Side-chain recognition between a minibinder and an Rhs-related protein

The surface covered by this 64-residue helical minibinder was built mostly from loops, in which exposed tyrosines, a tryptophan and an isoleucine lay among small polar and acidic side chains. It belonged to an Rhs-related protein from Ralstonia solanacearum, represented by a partial sequence that may be a single domain. All structures and binding changes described here came from a computational model, and none was observed experimentally.

Target sequence: MGNRTQEQVTDPNGVLTRRVDRVFDSMSRPLRVTQQGALPSGSTSDAPIKVAPAGITASSTYADNAPARAIDGDASNAWIASSYATQWVEVDLGAAVPLKKVRMLVSQSPAGQTTHVVTGGMNPAPTSVLQTLSGNTSDGQWLEAAVDGSVSVRYIRITTTSSPSWVSWHELEFYR

Starting binder sequence: DAELRASFERRAERLFAQVPPPSPREAARTFREEGLITPDELRRLREFRGNALIQAVLRDILAQ

The two are predicted to dock like this:
């Protein structure tokens, strides 16, 4: 029984306990790794810049769990598709950007093996694969897809092709 | 009610482990038609924040 609380970091599934779970995740170090690298102090052009999405659509939506929840900055809610894989969300970044990273906050029950394919391009329904993420994942885990920023994209689709869960995302973040 | 939430998750997981797995709507219908959750349990679960998928399934069970 995985889970739970404080005490509690006893769960190797990354159960972040207590009500601080979401905040701890955002504080947990991995994403700040760009600062822990040996980057010279004072450099300005290498820092990732967060891109604000202009819109989002999805293959399906279960009840009122709309796709906008995946880009609203609130990790306590989520977009939820109306079934298991295969399902997708598609984000319009509003303009072509030299995208360097996508971060995805997993929403899932139960934990288990998932596969997510990130595609991008200049037009809706993009098919060029930027990254594929596959492994055992659990609710509240951040995934990162590094992207070759030499090619600008406007539309990003994240397609879940395998999951033990109805497909869902708490948050999606995009960095140039 | 962490114990109740975990118990409900296990019940839902057993339904969703079928091959092929049911849709969310089919699973919610099974919960209601086969009595897999009581009205008291439903009231207690609606008040707790937790996994988003659990809350969404509970809402569909209640909405019929």
């Amino acid at each position: 029984m995985g889970n739970r609380t404080q005490e509690q970091v006893t769960d190797p599934n990354g159960v972040l306990t207590r009500r601080v779970d979401r905040v701890f995740d955002s504080m947990s170090r991995p994403l700040r790794v760009t600062q822990q690298g040996a980057l010279p102090s004072g450099s300005t052009s290498d820092a990732p810049i967060k891109v604000a999405p202009a819109g989002i659509t999805a293959s399906s939506t279960y009840a009122d769990n709309a796709p906008a929840r995946a880009i609203d900055g609130d990790a306590s809610n989520a977009w939820i598709a109306s079934s298991y894989a295969t399902q997708w969300v598609e984000v319009d970044l509003g303009a072509a950007v030299p995208l360097k990273k996508v971060r995805m906050l997993v929403s899932q029950s139960p934990a288990g093996q998932t596969t997510h394919v990130v595609t991008g391009g200049m037009n809706p329904a993009p098919t060029s694969v930027l990254q594929t993420l596959s492994g055992n994942t659990s609710d509240g885990q951040w995934l990162e897809a590094a992207v070759d920023g030499s090619v600008s994209v406007r539309y990003i689709r994240i397609t879940t092709t395998s999951s033990p869960s109805w497909v869902s995302w708490h948050e999606l973040e995009f960095y140039r | 009610d962490a114990e109740l939430r975990a118990s409900f998750e296990r019940r839902a997981e057993r339904l969703f482990a079928q091959v092929p797995p049911p849709s969310p709507r089919e699973a919610a219908r099974t919960f209601r038609e086969e009595g897999l959750i009581t009205p008291d349990e439903l009231r207690r679960l609606r008040e707790f924040r937790g996994n988003a998928l659990i809350q969404a399934v509970l809402r569909d069970i209640l909405a019929q």

Every substitution was made in the binder, and each variant was compared with the baseline, the best design up to that point.

1. P24A was predicted to bind much more weakly. Pro24, in the binder's second helix, had rested against Tyr62, Ser82, Ser83 and Trp166 of the target, whereas the alanine variant could not be placed reliably. Proline offers aromatic rings a compact, nonpolar surface and also restrains its own backbone, so alanine probably gave up both packing and rigidity.

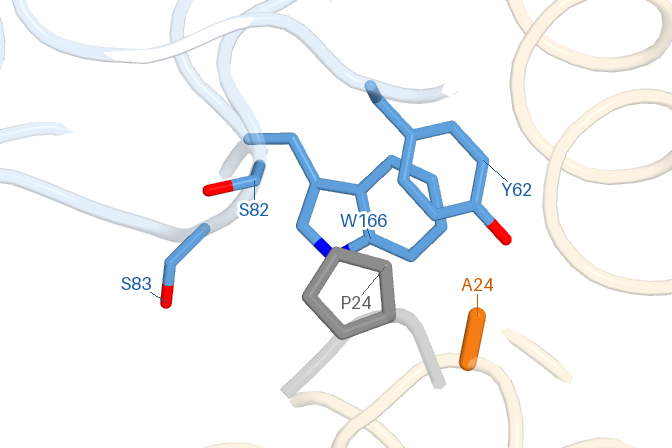
P24A near target Tyr62, Ser82, Ser83 and Trp166, with the old side chain in gray, the new one in orange and target residues in blue. Here and below, any dashes link polar atoms that lie close in one sampled model; some don't hold up in repeat predictions, and the text doesn't count them.

2. With L53K, predicted binding was far weaker. Leu53, in the fourth helix, had nestled among the target's Ile80, Gln108, Trp166 and Ser168, and with lysine the model found no convincing arrangement of the complex. Shielding a charged amine from water is costly, and this partly hydrophobic site presumably offered little in return.

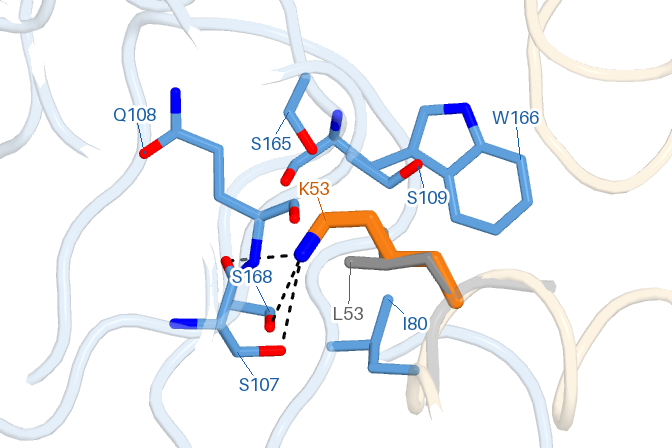
L53K among target Ile80, Gln108, Trp166 and Ser168.

3. The D60L variant was also predicted to bind much more weakly. Asp60, farther along the fourth helix, had lain against target Tyr62 and formed a hydrogen bond with it. Leucine, whose side chain cannot make such a bond, left the binder's position uncertain. This suggested that the site called for a polar group.

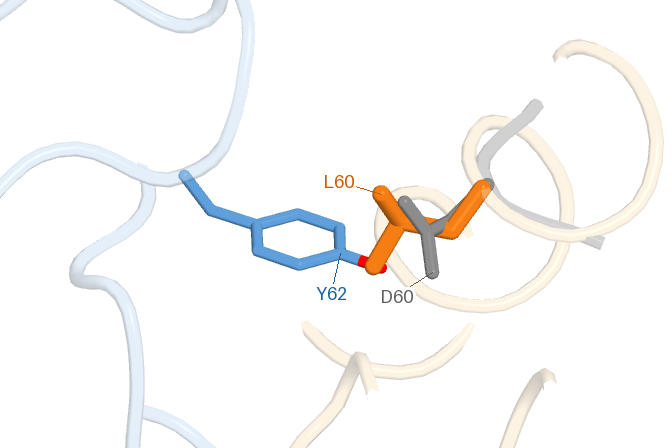
D60L beside target Tyr62.

4. I61L was predicted to bind more tightly and became the baseline. Neither side chain at this fourth-helix position made lasting contact with the target, but the binder shifted. Its Phe16 exchanged target Trp166 for Ser109, and its Pro24 left Ser82. Binder Pro21 traded packing against Tyr84 for a backbone hydrogen bond to that residue and also met Pro110. The benefit was presumably indirect, perhaps because leucine suits a helix better or altered the binder's internal packing.

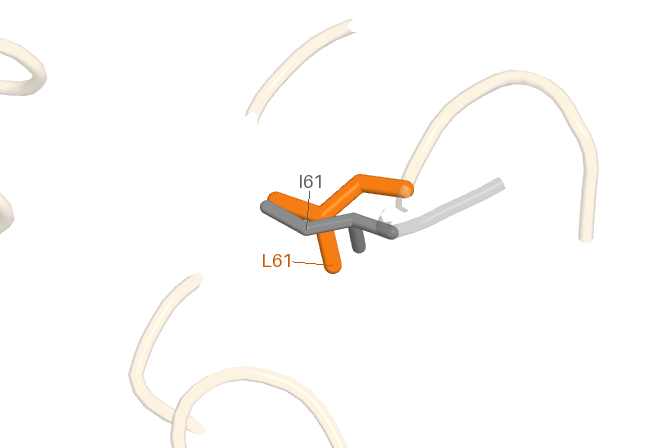
I61L, with no target residue near enough to be drawn.

5. Predicted binding became much weaker with F16T. In the new baseline, Phe16 of the first helix leaned on target Ser109, while the threonine variant had no dependable placement. Threonine is smaller, more polar and less comfortable in a helix. It may have failed to fill the ring's space, either at the interface or within the binder.

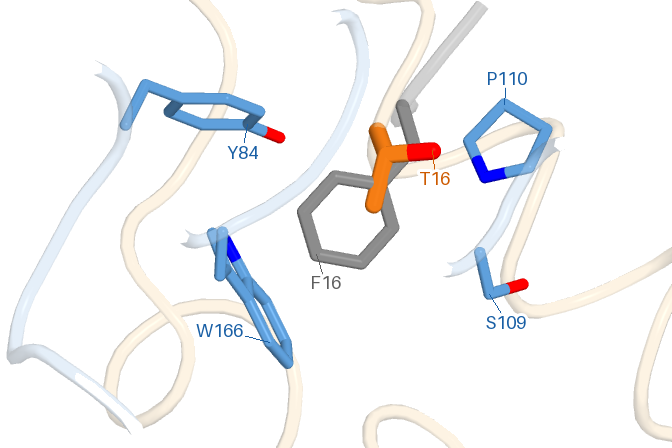
F16T near target Tyr84, Ser109, Pro110 and Trp166.

6. R25V was predicted to bind far more weakly. Arg25, in the second helix, had only grazed the target's Tyr62 and Trp166. Valine settled against Tyr62, and binder Asn51 gained a hydrogen bond to target Asp139, so the contacts did not explain the loss. The missing positive charge or valine's poorer fit to a helix may have contributed.

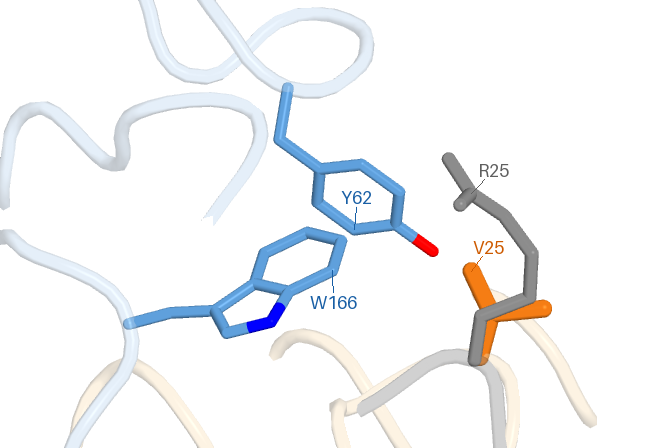
R25V beside target Tyr62 and Trp166.

7. For A52I, the prediction was again much weaker binding. Ala52, early in the fourth helix, had set its methyl group against target Ile80, and with isoleucine no credible complex emerged. Although two isoleucines are chemically compatible, the helix probably approached the target too closely here to admit a larger, branched side chain.

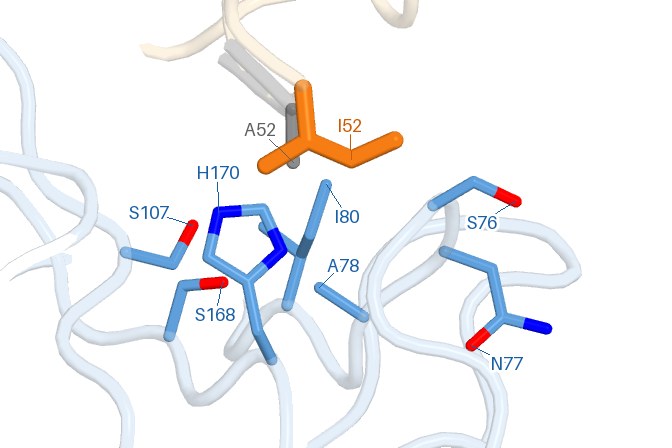
A52I facing target Ala78, Ile80, Ser107 and His170.

8. I54F was predicted to bind much more tightly, and it joined I61L in the baseline. Ile54, in the fourth helix, had made no consistent contact with the target, but phenylalanine reached Ser109. The binder's loop residues Pro20 and Pro21 also came to rest on target Tyr84. The longer, flat side chain seemed to extend the contact surface and may have helped seat that loop.

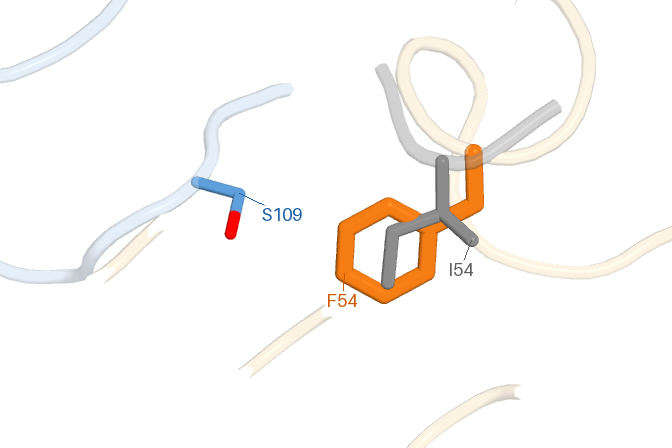
I54F beside target Ser109.

9. D60E left predicted binding essentially unchanged, and the baseline kept aspartate. By this stage Asp60 only brushed target Tyr62, whereas the longer glutamate formed a hydrogen bond to it. That bond may have been offset by the cost of ordering a more flexible side chain. Taken with D60L, the result suggested that keeping a carboxylate mattered more than its exact reach.

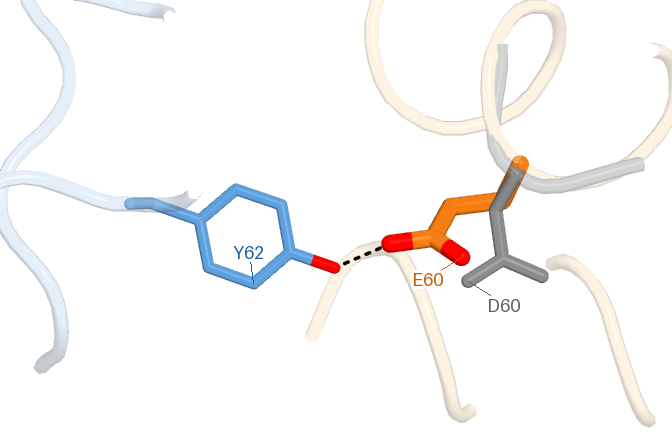
D60E beside target Tyr62.

10. The R49M variant was predicted to bind much more weakly. From the loop before the fourth helix, Arg49 had formed a salt bridge with target Asp74 and had both touched and hydrogen-bonded to Ser76. With methionine, the model could not position the binder with confidence. Methionine retains much of arginine's length but lacks its charge and hydrogen-bond donors, which this polar patch apparently needed.

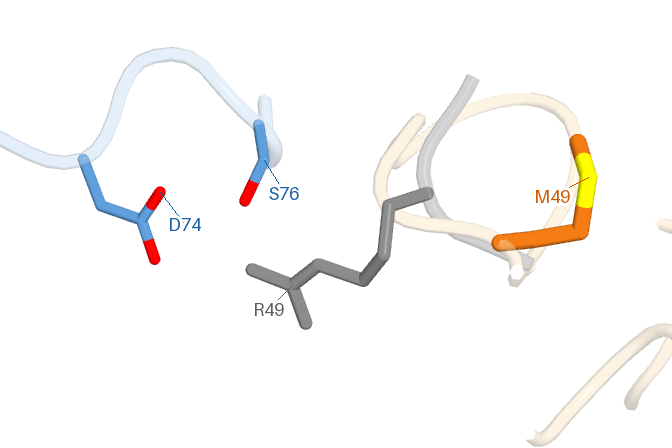
R49M near target Asp74 and Ser76.

11. A52V made predicted binding far weaker. In this baseline, Ala52 lightly touched the target's Ala78, Ile80, Ser107, Ser168 and His170. Valine pressed against Asn77, Ala78, Ile80 and His170, but the hydrogen bonds from binder Arg49 to target Ser76 and from binder Arg59 to target Asn65 disappeared. As with isoleucine, the added bulk probably acted as a wedge, here at the expense of polar contacts on either side.

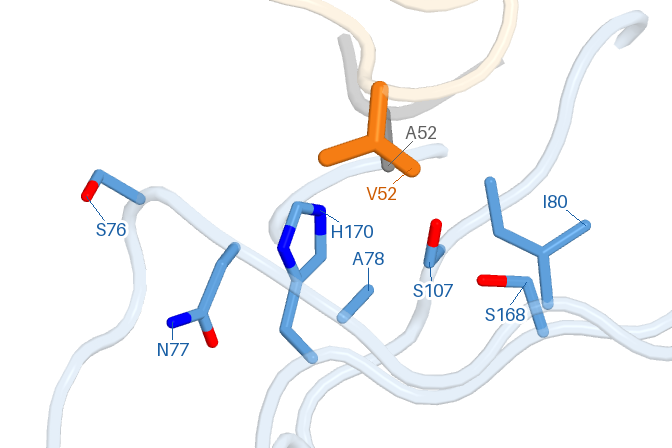
A52V among target Asn77, Ala78, Ile80 and His170.

12. N51K was predicted to bind more weakly. Asn51, in the loop leading into the fourth helix, had hydrogen-bonded to target Asp139 and to the backbone of Gln108. Lysine still lay against Asp139 but made neither bond and no salt bridge, and new packing between binder Arg25 and target Tyr62 did not compensate. A short, well-placed amide seemed more useful than an opposite charge on a long chain.

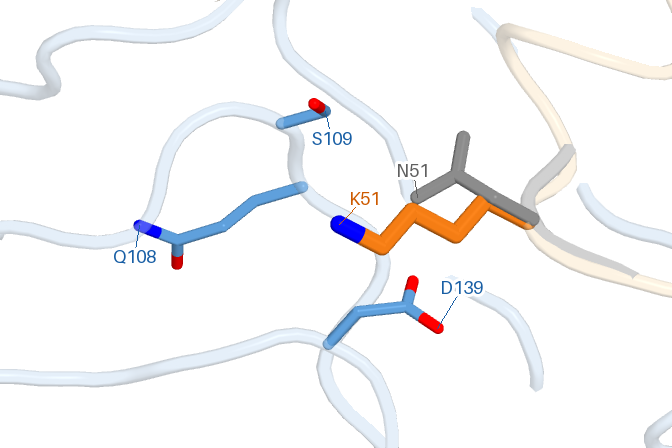
N51K near target Gln108, Ser109 and Asp139.

13. Much weaker binding was predicted for L53V. Leu53 had been in contact with the target's Ile80, Gln108 and Ser109, and the valine variant found no reliable position. Valine is hydrophobic but shorter, and it branches next to the backbone. Considered alongside L53K, this implied that the site required leucine's shape and reach as well as its nonpolar character.

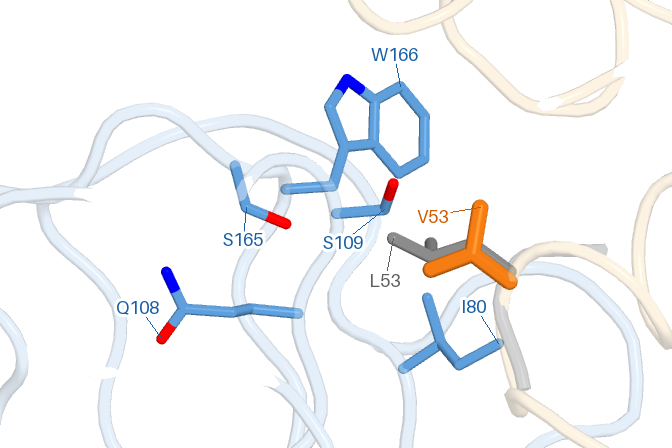
L53V among target Ile80, Gln108, Ser109 and Trp166.

14. A56L was predicted to bind far more weakly. Ala56, in the fourth helix, had skimmed target Tyr62 and Ile80. Leucine packed against both, and binder Ala52 also closed on Ile80. However, the binder's Pro20 lost target Tyr84, its Pro21 lost Pro164, and its Arg25 lost a backbone hydrogen bond to Tyr62. Better local packing appeared to have levered another part of the binder away from the surface.

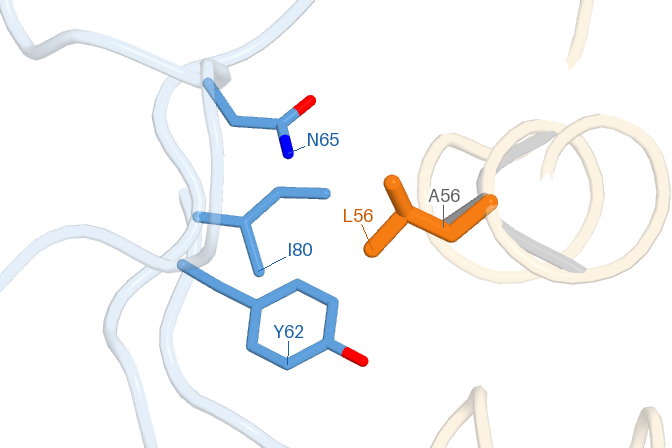
A56L near target Tyr62, Asn65 and Ile80.

15. The prediction for A27V was tighter binding, and this substitution was carried forward with I61L and I54F. Neither alanine nor valine at this second-helix position engaged the target consistently. Elsewhere, binder Ala17 met target Pro110, Pro21 met Ser165, and Arg25 packed against Tyr62. Meanwhile binder Phe16 eased away from Ser109, and Pro21 gave up Pro110 and its backbone hydrogen bond to Tyr84. These exchanges offered no clear explanation, although valine may have adjusted the binder's own packing.

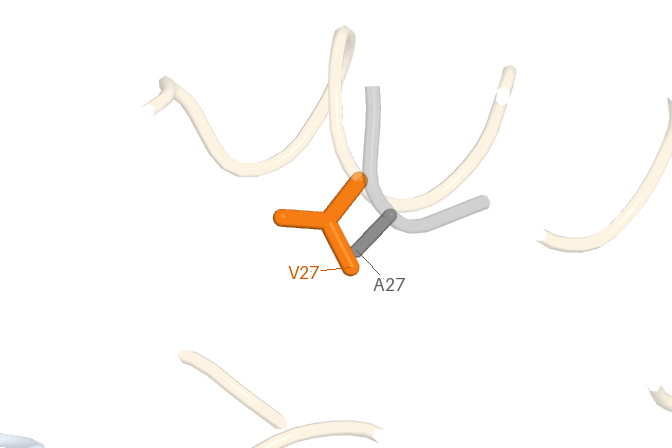
A27V, with no target residue within drawing range.

16. With P20A, the binder was predicted to bind much more weakly. Pro20, in the loop between the first two helices, had lain on target Tyr84, which alanine scarcely reached. Binder Phe16 regained Ser109, but Pro21 lost the target's Pro164 and Ser165, and Arg25 lost its packing on Tyr62. The spread of these losses suggested that Pro20 both covered the tyrosine and held the loop in shape.

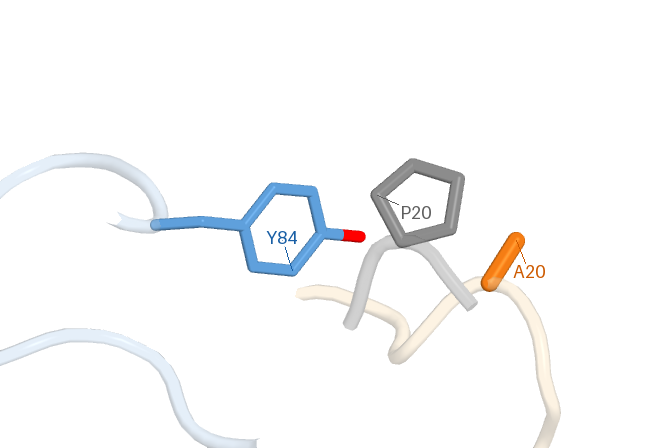
P20A beside target Tyr84.

17. P21Y likewise gave far weaker predicted binding. Pro21, in the same loop, had fitted against the target's Tyr84, Pro164 and Ser165, of which tyrosine retained only Tyr84. Binder Pro20 also lost Tyr84, and binder Leu53 lost target Trp166. A large aromatic side chain on a freer backbone probably could not reproduce proline's close fit.

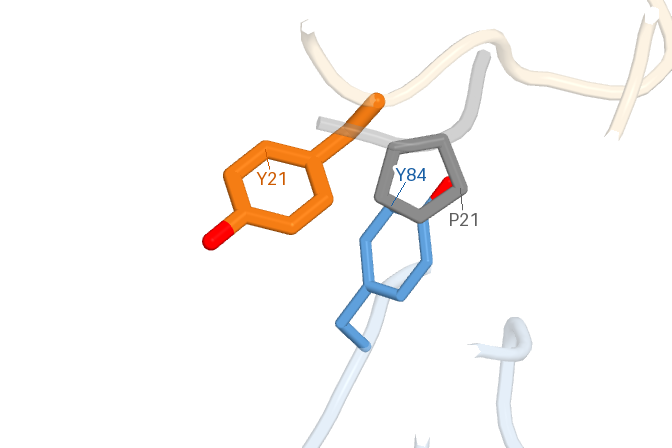
P21Y beside target Tyr84.

18. F16Y was predicted to bind about as tightly as the baseline and was not adopted. Both rings made only glancing contact with the target's Ser109, Pro110 and Pro164, although the hydrogen bond from binder Arg59 to target Asn65 was lost. The added hydroxyl brought no evident benefit. The contrast with F16T suggested that the ring itself mattered, possibly as support for the binder's fold.

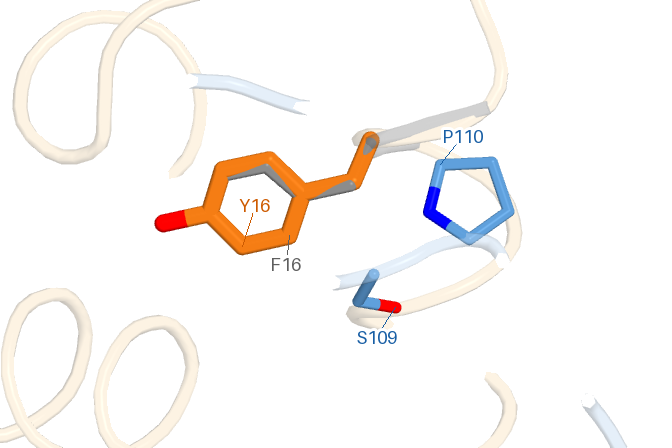
F16Y near target Ser109 and Pro110.

The best design overall was the baseline established in variant 15, carrying A27V, I54F and I61L. It had a confidently modelled interface and was predicted to bind much more tightly than the starting binder.

Final binder sequence: DAELRASFERRAERLFAQVPPPSPREVARTFREEGLITPDELRRLREFRGNALFQAVLRDLLAQ

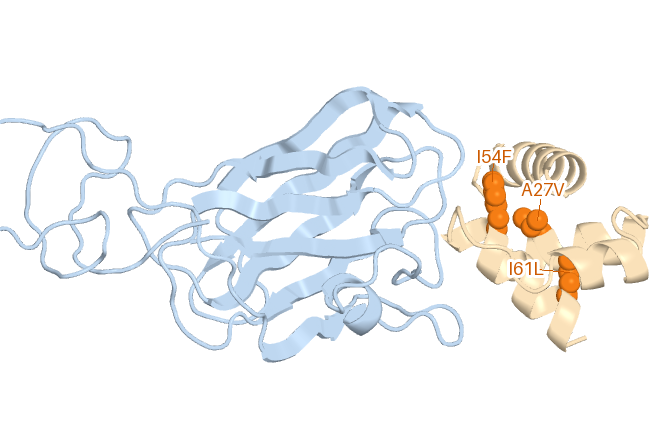
The whole final complex, with the target in pale blue, the binder in pale orange and the side chains that differ from the start as orange spheres.

The predictions favored a binder that laid prolines against the target's aromatic residues, with Pro20 and Pro21 on Tyr84 and Pro24 on Tyr62 and Trp166. They favored leucine at binder position 53, among target Ile80, Gln108, Ser109 and Trp166, and phenylalanine at 54 to reach Ser109. Positions 52 and 56 fared best as alanine, and position 16 with an aromatic ring. Val27 and Leu61 improved predicted binding without steady target contact.

Among the binder's polar residues, the predictions favored Arg49 near target Asp74 and Ser76, Asn51 at Gln108 and Asp139, and both Arg25 and an acidic residue at 60 near Tyr62. Binder Arg59 paired with target Asp64 and Asn65, despite the like charge of nearby Arg69, but was never varied. The changes to avoid, according to the model, were replacing the interface prolines, enlarging the two alanines, shortening or charging Leu53, and exchanging the polar side chains at 25, 49 or 60 for hydrophobic ones.